Interviewer: The target is ferrous iron transport protein A from Bacillota: MTLDLIKRGQCFKINRIDNETVRSQAIRFGIAEGEWLTCEEVVPAGPIVIRKNRQQIAMGRQLAKEISISLN

The starting binder is a nanobody, numbered sequentially: QVQLQESGGGLVQAGGSLRLSCAGSGRTSSIYFMAWFRQAPGKEREFVSSIIWGTGSTVYRDSVKGRFTIARDNAANAVYLQMNSLKPEDTAVYYCAAYINNEIGFYWGQGTQVTVSS

Backbone model:
Amino acid sequence: MTLDLIKRGQCFKINRIDNETVRSQAIRFGIAEGEWLTCEEVVPAGPIVIRKNRQQIAMGRQLAKEISISLN
Amino acid sequence: QVQLQESGGGLVQAGGSLRLSCAGSGRTSSIYFMAWFRQAPGKEREFVSSIIWGTGSTVYRDSVKGRFTIARDNAANAVYLQMNSLKPEDTAVYYCAAYINNEIGFYWGQGTQVTVSS
Repeated sequence: MTLDLIKRGQCFKINRIDNETVRSQAIRFGIAEGEWLTCEEVVPAGPIVIRKNRQQIAMGRQLAKEISISLN
Repeated sequence: QVQLQESGGGLVQAGGSLRLSCAGSGRTSSIYFMAWFRQAPGKEREFVSSIIWGTGSTVYRDSVKGRFTIARDNAANAVYLQMNSLKPEDTAVYYCAAYINNEIGFYWGQGTQVTVSS
């Protein structure tokens, strides 16, 4: 599934980011293939707020569609 | 770049009220979304409330619903957090954050301390 479908409170793993522009932006925040993150909030008509360790990161739904994930 | 500055923090007795403000400067016309986070000593920083700039649509952490109100200043690049019925567990550094559409990440303020004494 893609990250834009995530729900608040779910833990997920990054499977694949094929788009190079998205991958380059994401890696600066520790969002890379194989990493586990948590969804902190899904803002209706707004960004997704995810957490990696002690960092909160906002991401738009269009960018989130480019990120393949697995739930556990 | 967006620069954010929080203000309005302080010491207040339980049951009291405070109003936090977050003023933006720089590339503020591109801000799509603003949020408040907080970090208590020894705890992870947590989401508190947010507002979508264009629509005014808001989200609240469950533990602050009905007590806190986020609002934007119609004439300025600012948001505020009205905090009523404060509890000691609301004691934290409160951070303002801004999101620009089509980016990844937040622009963060430096934080303002809120201390609620019993």

Where do they meet?

Designer: The nanobody's CDR3 lies between the target's helical Gln25, Ala26 and Phe29 and its Gln56 to Met59 strand. CDR1 and CDR2 cover target residues Val43 to Pro47, while the framework reaches Glu40, Arg51 and Gln56. Every structure and outcome here is a computed prediction, not a laboratory measurement.

Interviewer: Can I order I52L/S57I without worrying about losing binding?

Designer: Yes, predicted binding improves, making this the best design so far. In CDR2, Leu52 keeps contact with the target's Val43 and Ala45 and adds Gly46, while Ile57 grazes its Pro44 and Ala45. Either substitution could be responsible.

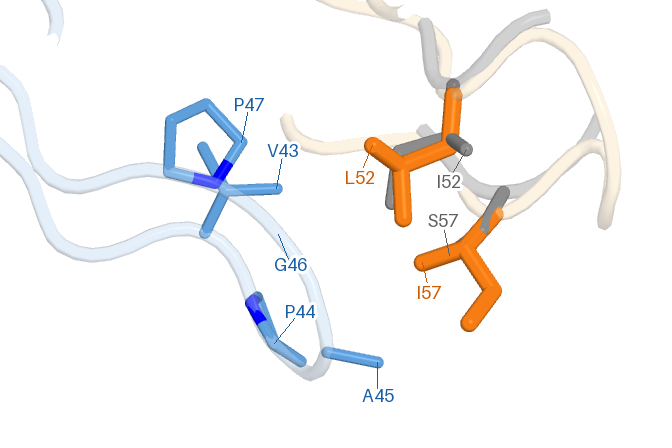
I52L/S57I beside target residues Val43 to Pro47, with old side chains gray, new ones orange and the target blue. Only one of the repeated predictions is pictured each time, with dashes for its possible hydrogen bonds; the text goes by what most predictions agree on, which may be fewer bonds.

Interviewer: Is complex formation favoured or disfavoured by V59F/I104A?

Designer: Strongly disfavoured, with no reliable pose predicted. The binder's Val59 lay against target Glu41 and Val43, and its Ile104 against Gln25, Ala26, Phe29, Met59 and Leu63. Alanine may underfill that largely hydrophobic pocket, or phenylalanine may crowd its own site.

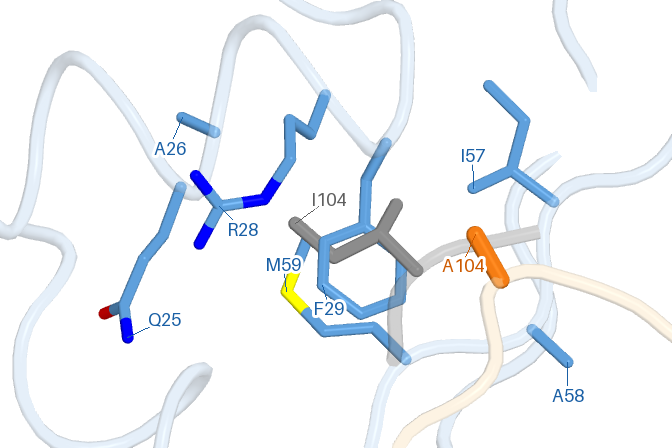
I104A near target Gln25, Ala26, Phe29 and Met59.

Interviewer: Estimate whether I57N/F106V improves, impairs or maintains binding.

Designer: It likely impairs it severely. In CDR3, Val106 keeps the target's Ile57 and Ala58 but loses Val49 and Gln56, and the binder's Asn57 only brushes Pro44. Poorer coverage of the strand is a plausible cause, though the substitutions aren't separated.

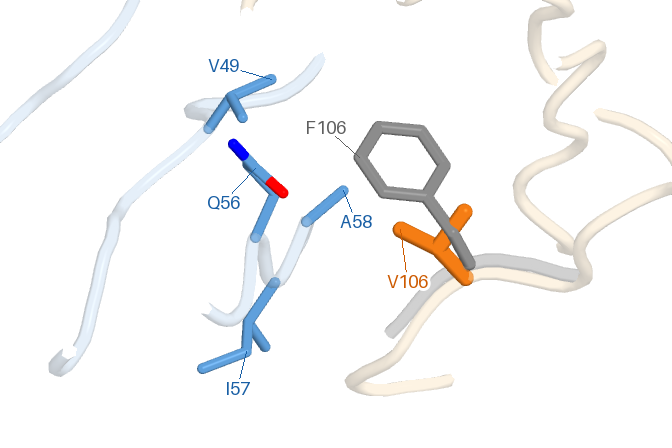
F106V with target Val49, Gln56, Ile57 and Ala58.

Interviewer: Does the Y99H mutant retain less affinity than the best design so far?

Designer: No, it is predicted to hold more, and it is carried forward. In CDR3, histidine keeps the target's Pro47 and Ala58, giving up Met59 and a hydrogen bond to Gly60. The binder's Tyr32 loses its bond to Ala45, while Ile104 gains a backbone hydrogen bond to Gln25. The smaller ring may let the loop settle better.

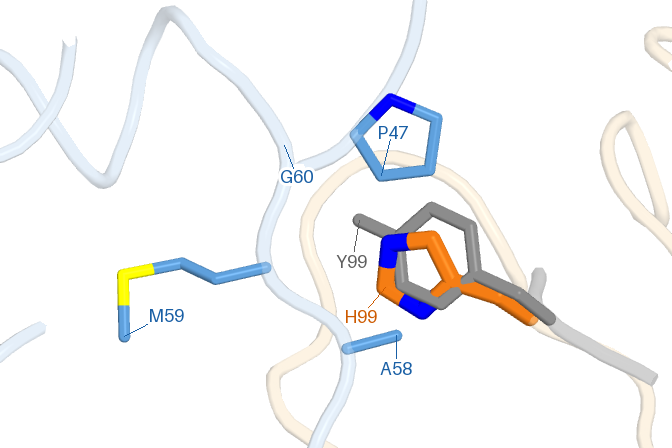
Y99H with target Pro47, Ala58, Met59 and Gly60.

Interviewer: Could I order Y32D/F106L without losing binding?

Designer: Yes, predicted binding holds steady, so the best design so far stands. In CDR1, Asp32 gives up the target's Pro47. Leu106 loses Val49 but, unlike valine, still reaches Gln56, suggesting that reach matters more here than aromaticity.

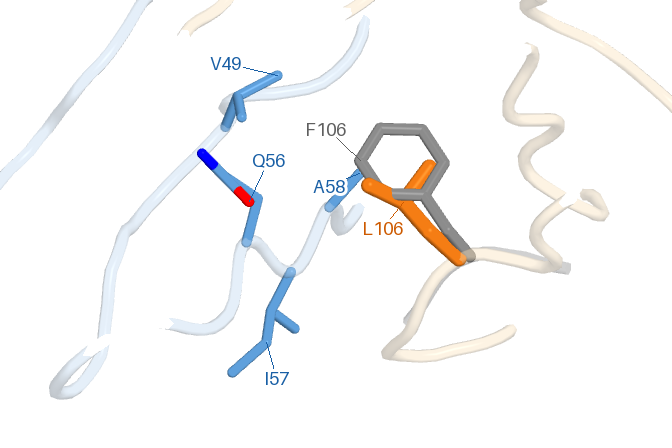
F106L with target Val49, Gln56, Ile57 and Ala58.

Interviewer: Does Y32N/V59T favour or disfavour the complex?

Designer: Neither; predicted formation is essentially unaffected. Asn32 leaves the target's Pro47, and Thr59 in CDR2 keeps Glu41 but drops Val43. Both lost contacts appear dispensable.

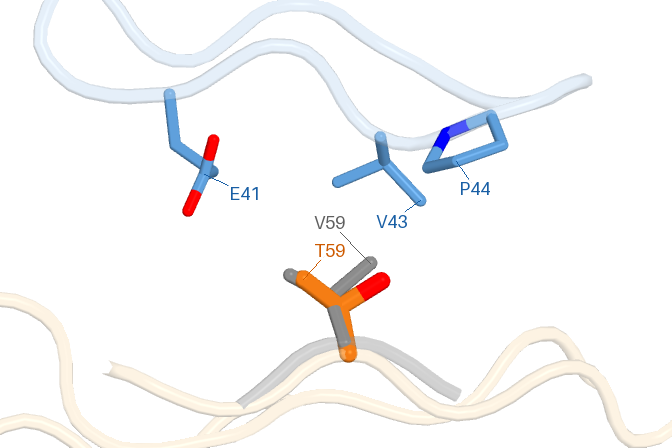
V59T near target Glu41, Val43 and Pro44.

Interviewer: What is your estimate for F33M/N102D?

Designer: It likely maintains binding and isn't adopted. Flexible, hydrophobic Met33 covers the target's Val43 and Pro47 as phenylalanine did. Asp102, like asparagine, only skims Gln25 and Leu63, so its charge probably matters little.

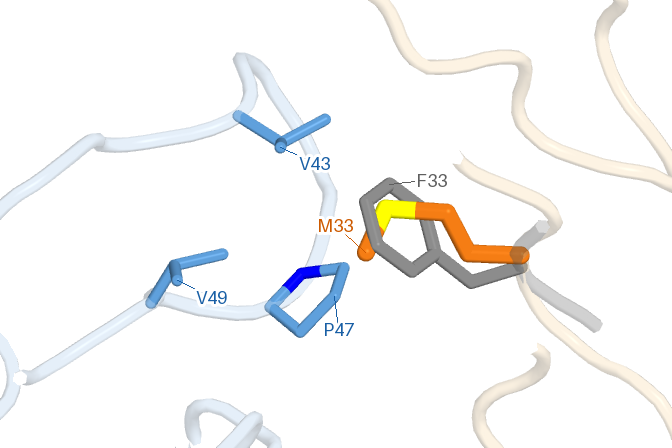
F33M with target Val43, Pro47 and Val49.

Interviewer: Does H99F/I104W retain less affinity?

Designer: Yes, far less in the prediction. Phe99 adds the target's Met59, and Trp104 spreads to Val22, Ile31 and Leu63. But the binder's Phe37, Arg45 and Phe106 lose packing against Val49, Gln56 and Ile57, respectively. The added bulk may lever the nanobody off the strands.

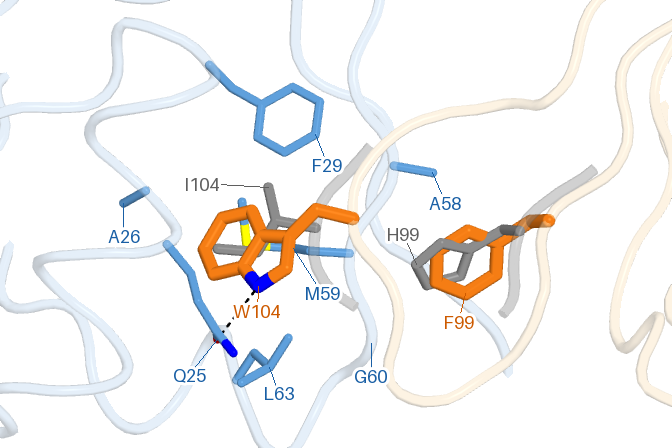
H99F/I104W among target Gln25, Phe29, Ala58, Met59 and Leu63.

Interviewer: Can I order F33A without risking binding?

Designer: Yes, binding is expected to hold, with no gain to carry forward. Ala33 keeps the target's Pro47 but not Val43. The binder's Tyr32 regains its hydrogen bond to Ala45 and its Val59 reaches Pro44, perhaps compensating.

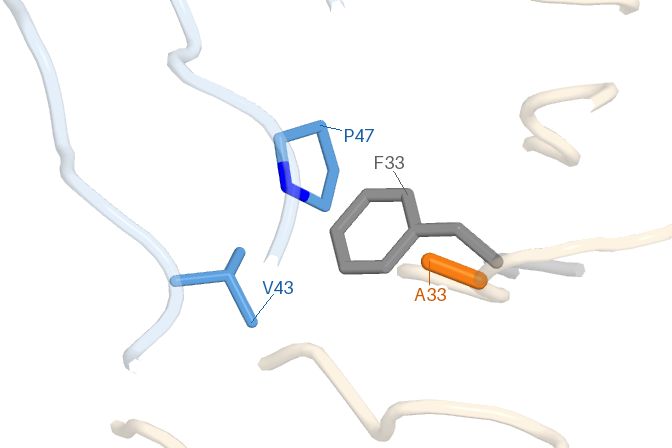
F33A with target Val43 and Pro47.

Interviewer: Is complex formation favoured or disfavoured by L52D?

Designer: Strongly disfavoured in the prediction. Leucine covered the target's Val43, Ala45 and Gly46, whereas aspartate loses Val43 and hardly reaches the others. This nonpolar patch probably offers a carboxylate nothing to repay the cost of shedding water.

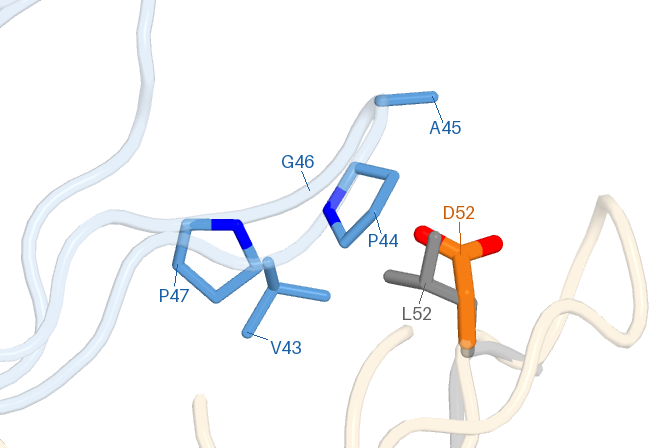
L52D beside target residues Val43 to Pro47.

Interviewer: Would S30G improve, impair or maintain binding?

Designer: It likely maintains it. Neither serine nor glycine at this CDR1 position makes lasting contact with the target, and the binder keeps Ser30.

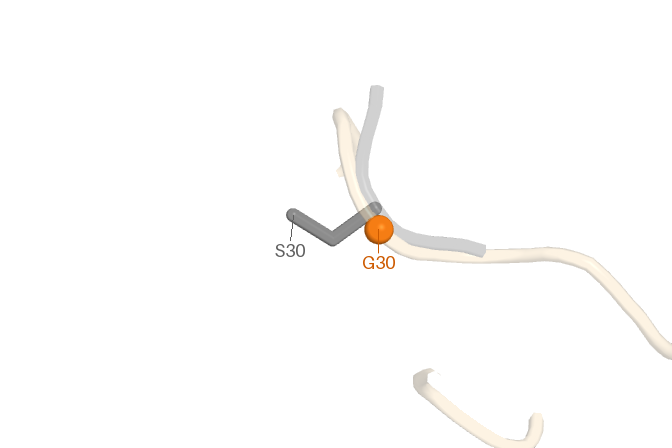
S30G, with no target residue close enough to draw.

Interviewer: Does G105H/F106Y retain less affinity?

Designer: Yes, far less is predicted, and no dependable pose emerges. The binder's Gly105 formed a backbone hydrogen bond with target Ala58, where a side chain may not fit. Tyrosine also brings a hydroxyl to a largely nonpolar spot, so the blame is uncertain.

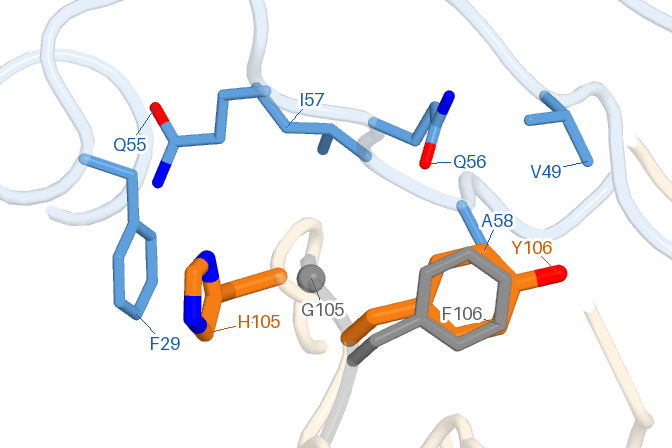
G105H/F106Y near target Phe29, Val49, Gln56, Ile57 and Ala58.

Interviewer: Can I order L52I/N102S without losing binding?

Designer: No, predicted binding drops. Ile52 keeps only the target's Ala45, and the binder loses packing against Val49, Glu40 and Glu41 elsewhere. Ser102 stays as peripheral as asparagine. That points to isoleucine's earlier branching being a poorer fit, without isolating it.

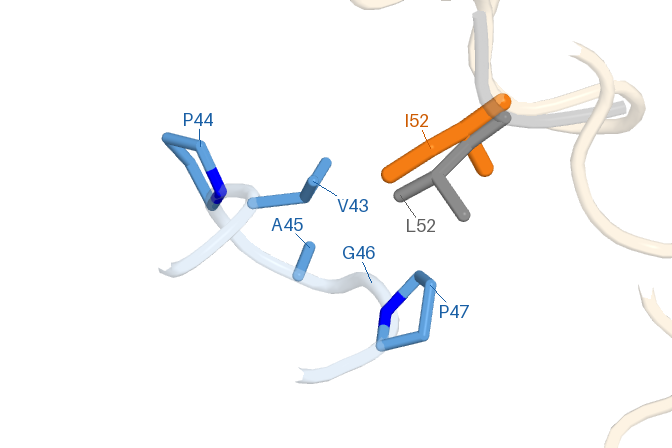
L52I beside target residues Val43 to Pro47.

Interviewer: Does E103G/G105F favour or disfavour the complex?

Designer: It is predicted to disfavour it heavily. Position 103 makes only glancing contact either way. Phe105 meets the target's Phe29, which Ile104 loses, and the backbone bond to Ala58 shifts from binder residue 105 to 104. CDR3 seems pushed out of register, though the new glycine could contribute.

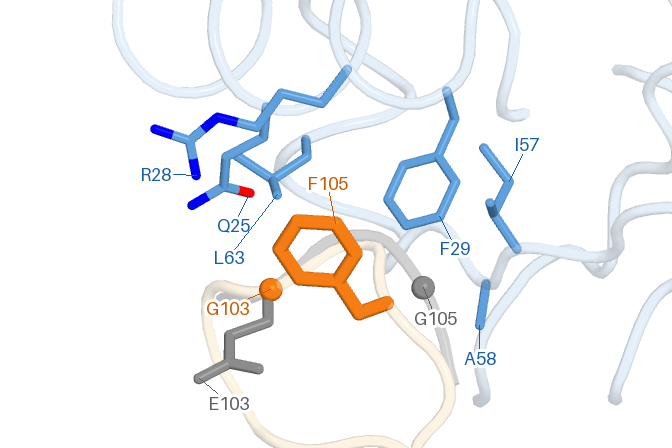
E103G/G105F near target Gln25, Phe29, Ala58 and Leu63.

Interviewer: Estimate the effect of I104W alone.

Designer: It likely impairs binding severely. Tryptophan adds the target's Leu63 and Ile67, but again the binder's Phe37 loses Val49 and its Phe106 loses target Ile57. This substitution is damaging by itself, apparently because overfilling the pocket disturbs the neighbouring interface.

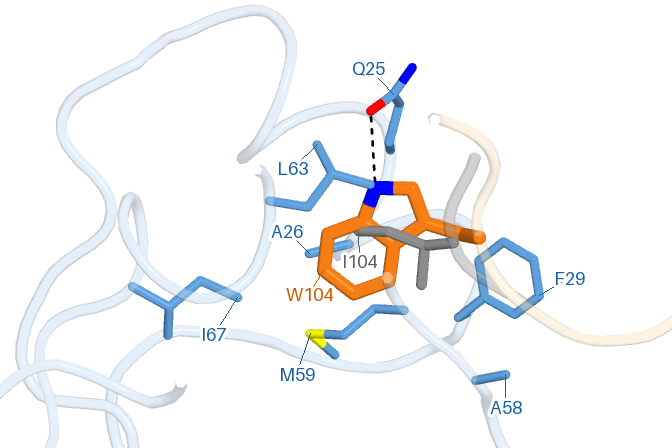
I104W among target Gln25, Phe29, Met59, Leu63 and Ile67.

Interviewer: Does Y32S/F33M retain less affinity?

Designer: No, it is predicted to hold more and becomes the best design so far. Ser32 only grazes the target's Pro47, Met33 keeps Val43 and Pro47, and the binder's Leu52 loses Ala45. The contacts don't explain the gain. F33M was neutral alongside N102D, so serine or the pairing may matter.

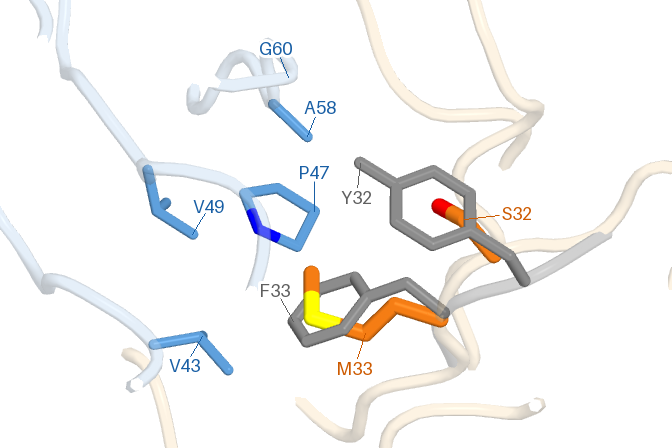
Y32S/F33M near target Val43, Pro47 and Val49.

Interviewer: Which design is best overall?

Designer: The one carrying Y32S/F33M/I52L/S57I/Y99H: QVQLQESGGGLVQAGGSLRLSCAGSGRTSSISMMAWFRQAPGKEREFVSSILWGTGITVYRDSVKGRFTIARDNAANAVYLQMNSLKPEDTAVYYCAAHINNEIGFYWGQGTQVTVSS

Its predicted binding is far better than the starting nanobody's, with a confidently modelled interface.

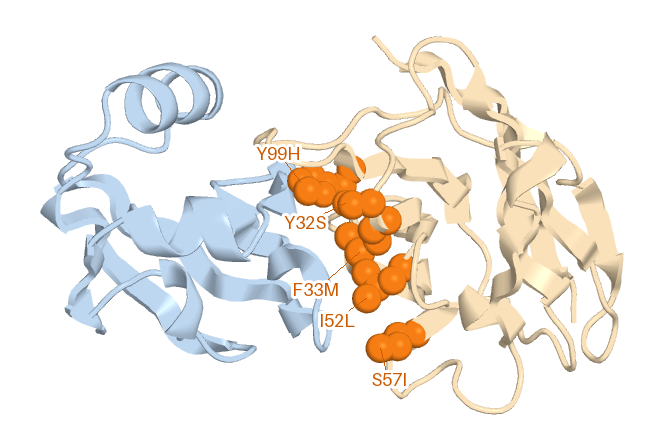
The final complex, with the target pale blue, the binder pale orange and side chains that differ from the start as orange spheres.

Interviewer: What does this target want from a binder?

Designer: The predictions favour a closely fitted CDR3. That means mid-sized, hydrophobic Ile104 against the target's Phe29 and Met59, Gly105 bonded to the Ala58 backbone, and phenylalanine or leucine at 106 reaching Gln56. Histidine is preferred to tyrosine at 99.

They also favour Leu52 over the target's Val43 and Gly46, and Ser32 paired with Met33 near its Pro47. The framework supports this throughout the final model: Phe37, Arg45 and Trp108 meet target Gln56, Phe47 meets Glu40 and Glu41, and Glu44 forms a salt bridge with Arg51.

Binder positions 30, 32 and 33 look tolerant. Avoid aspartate at 52 and tryptophan at 104. Bulk at 105, alanine at 104 and valine at 106 are also suspect, though each appears only alongside another substitution.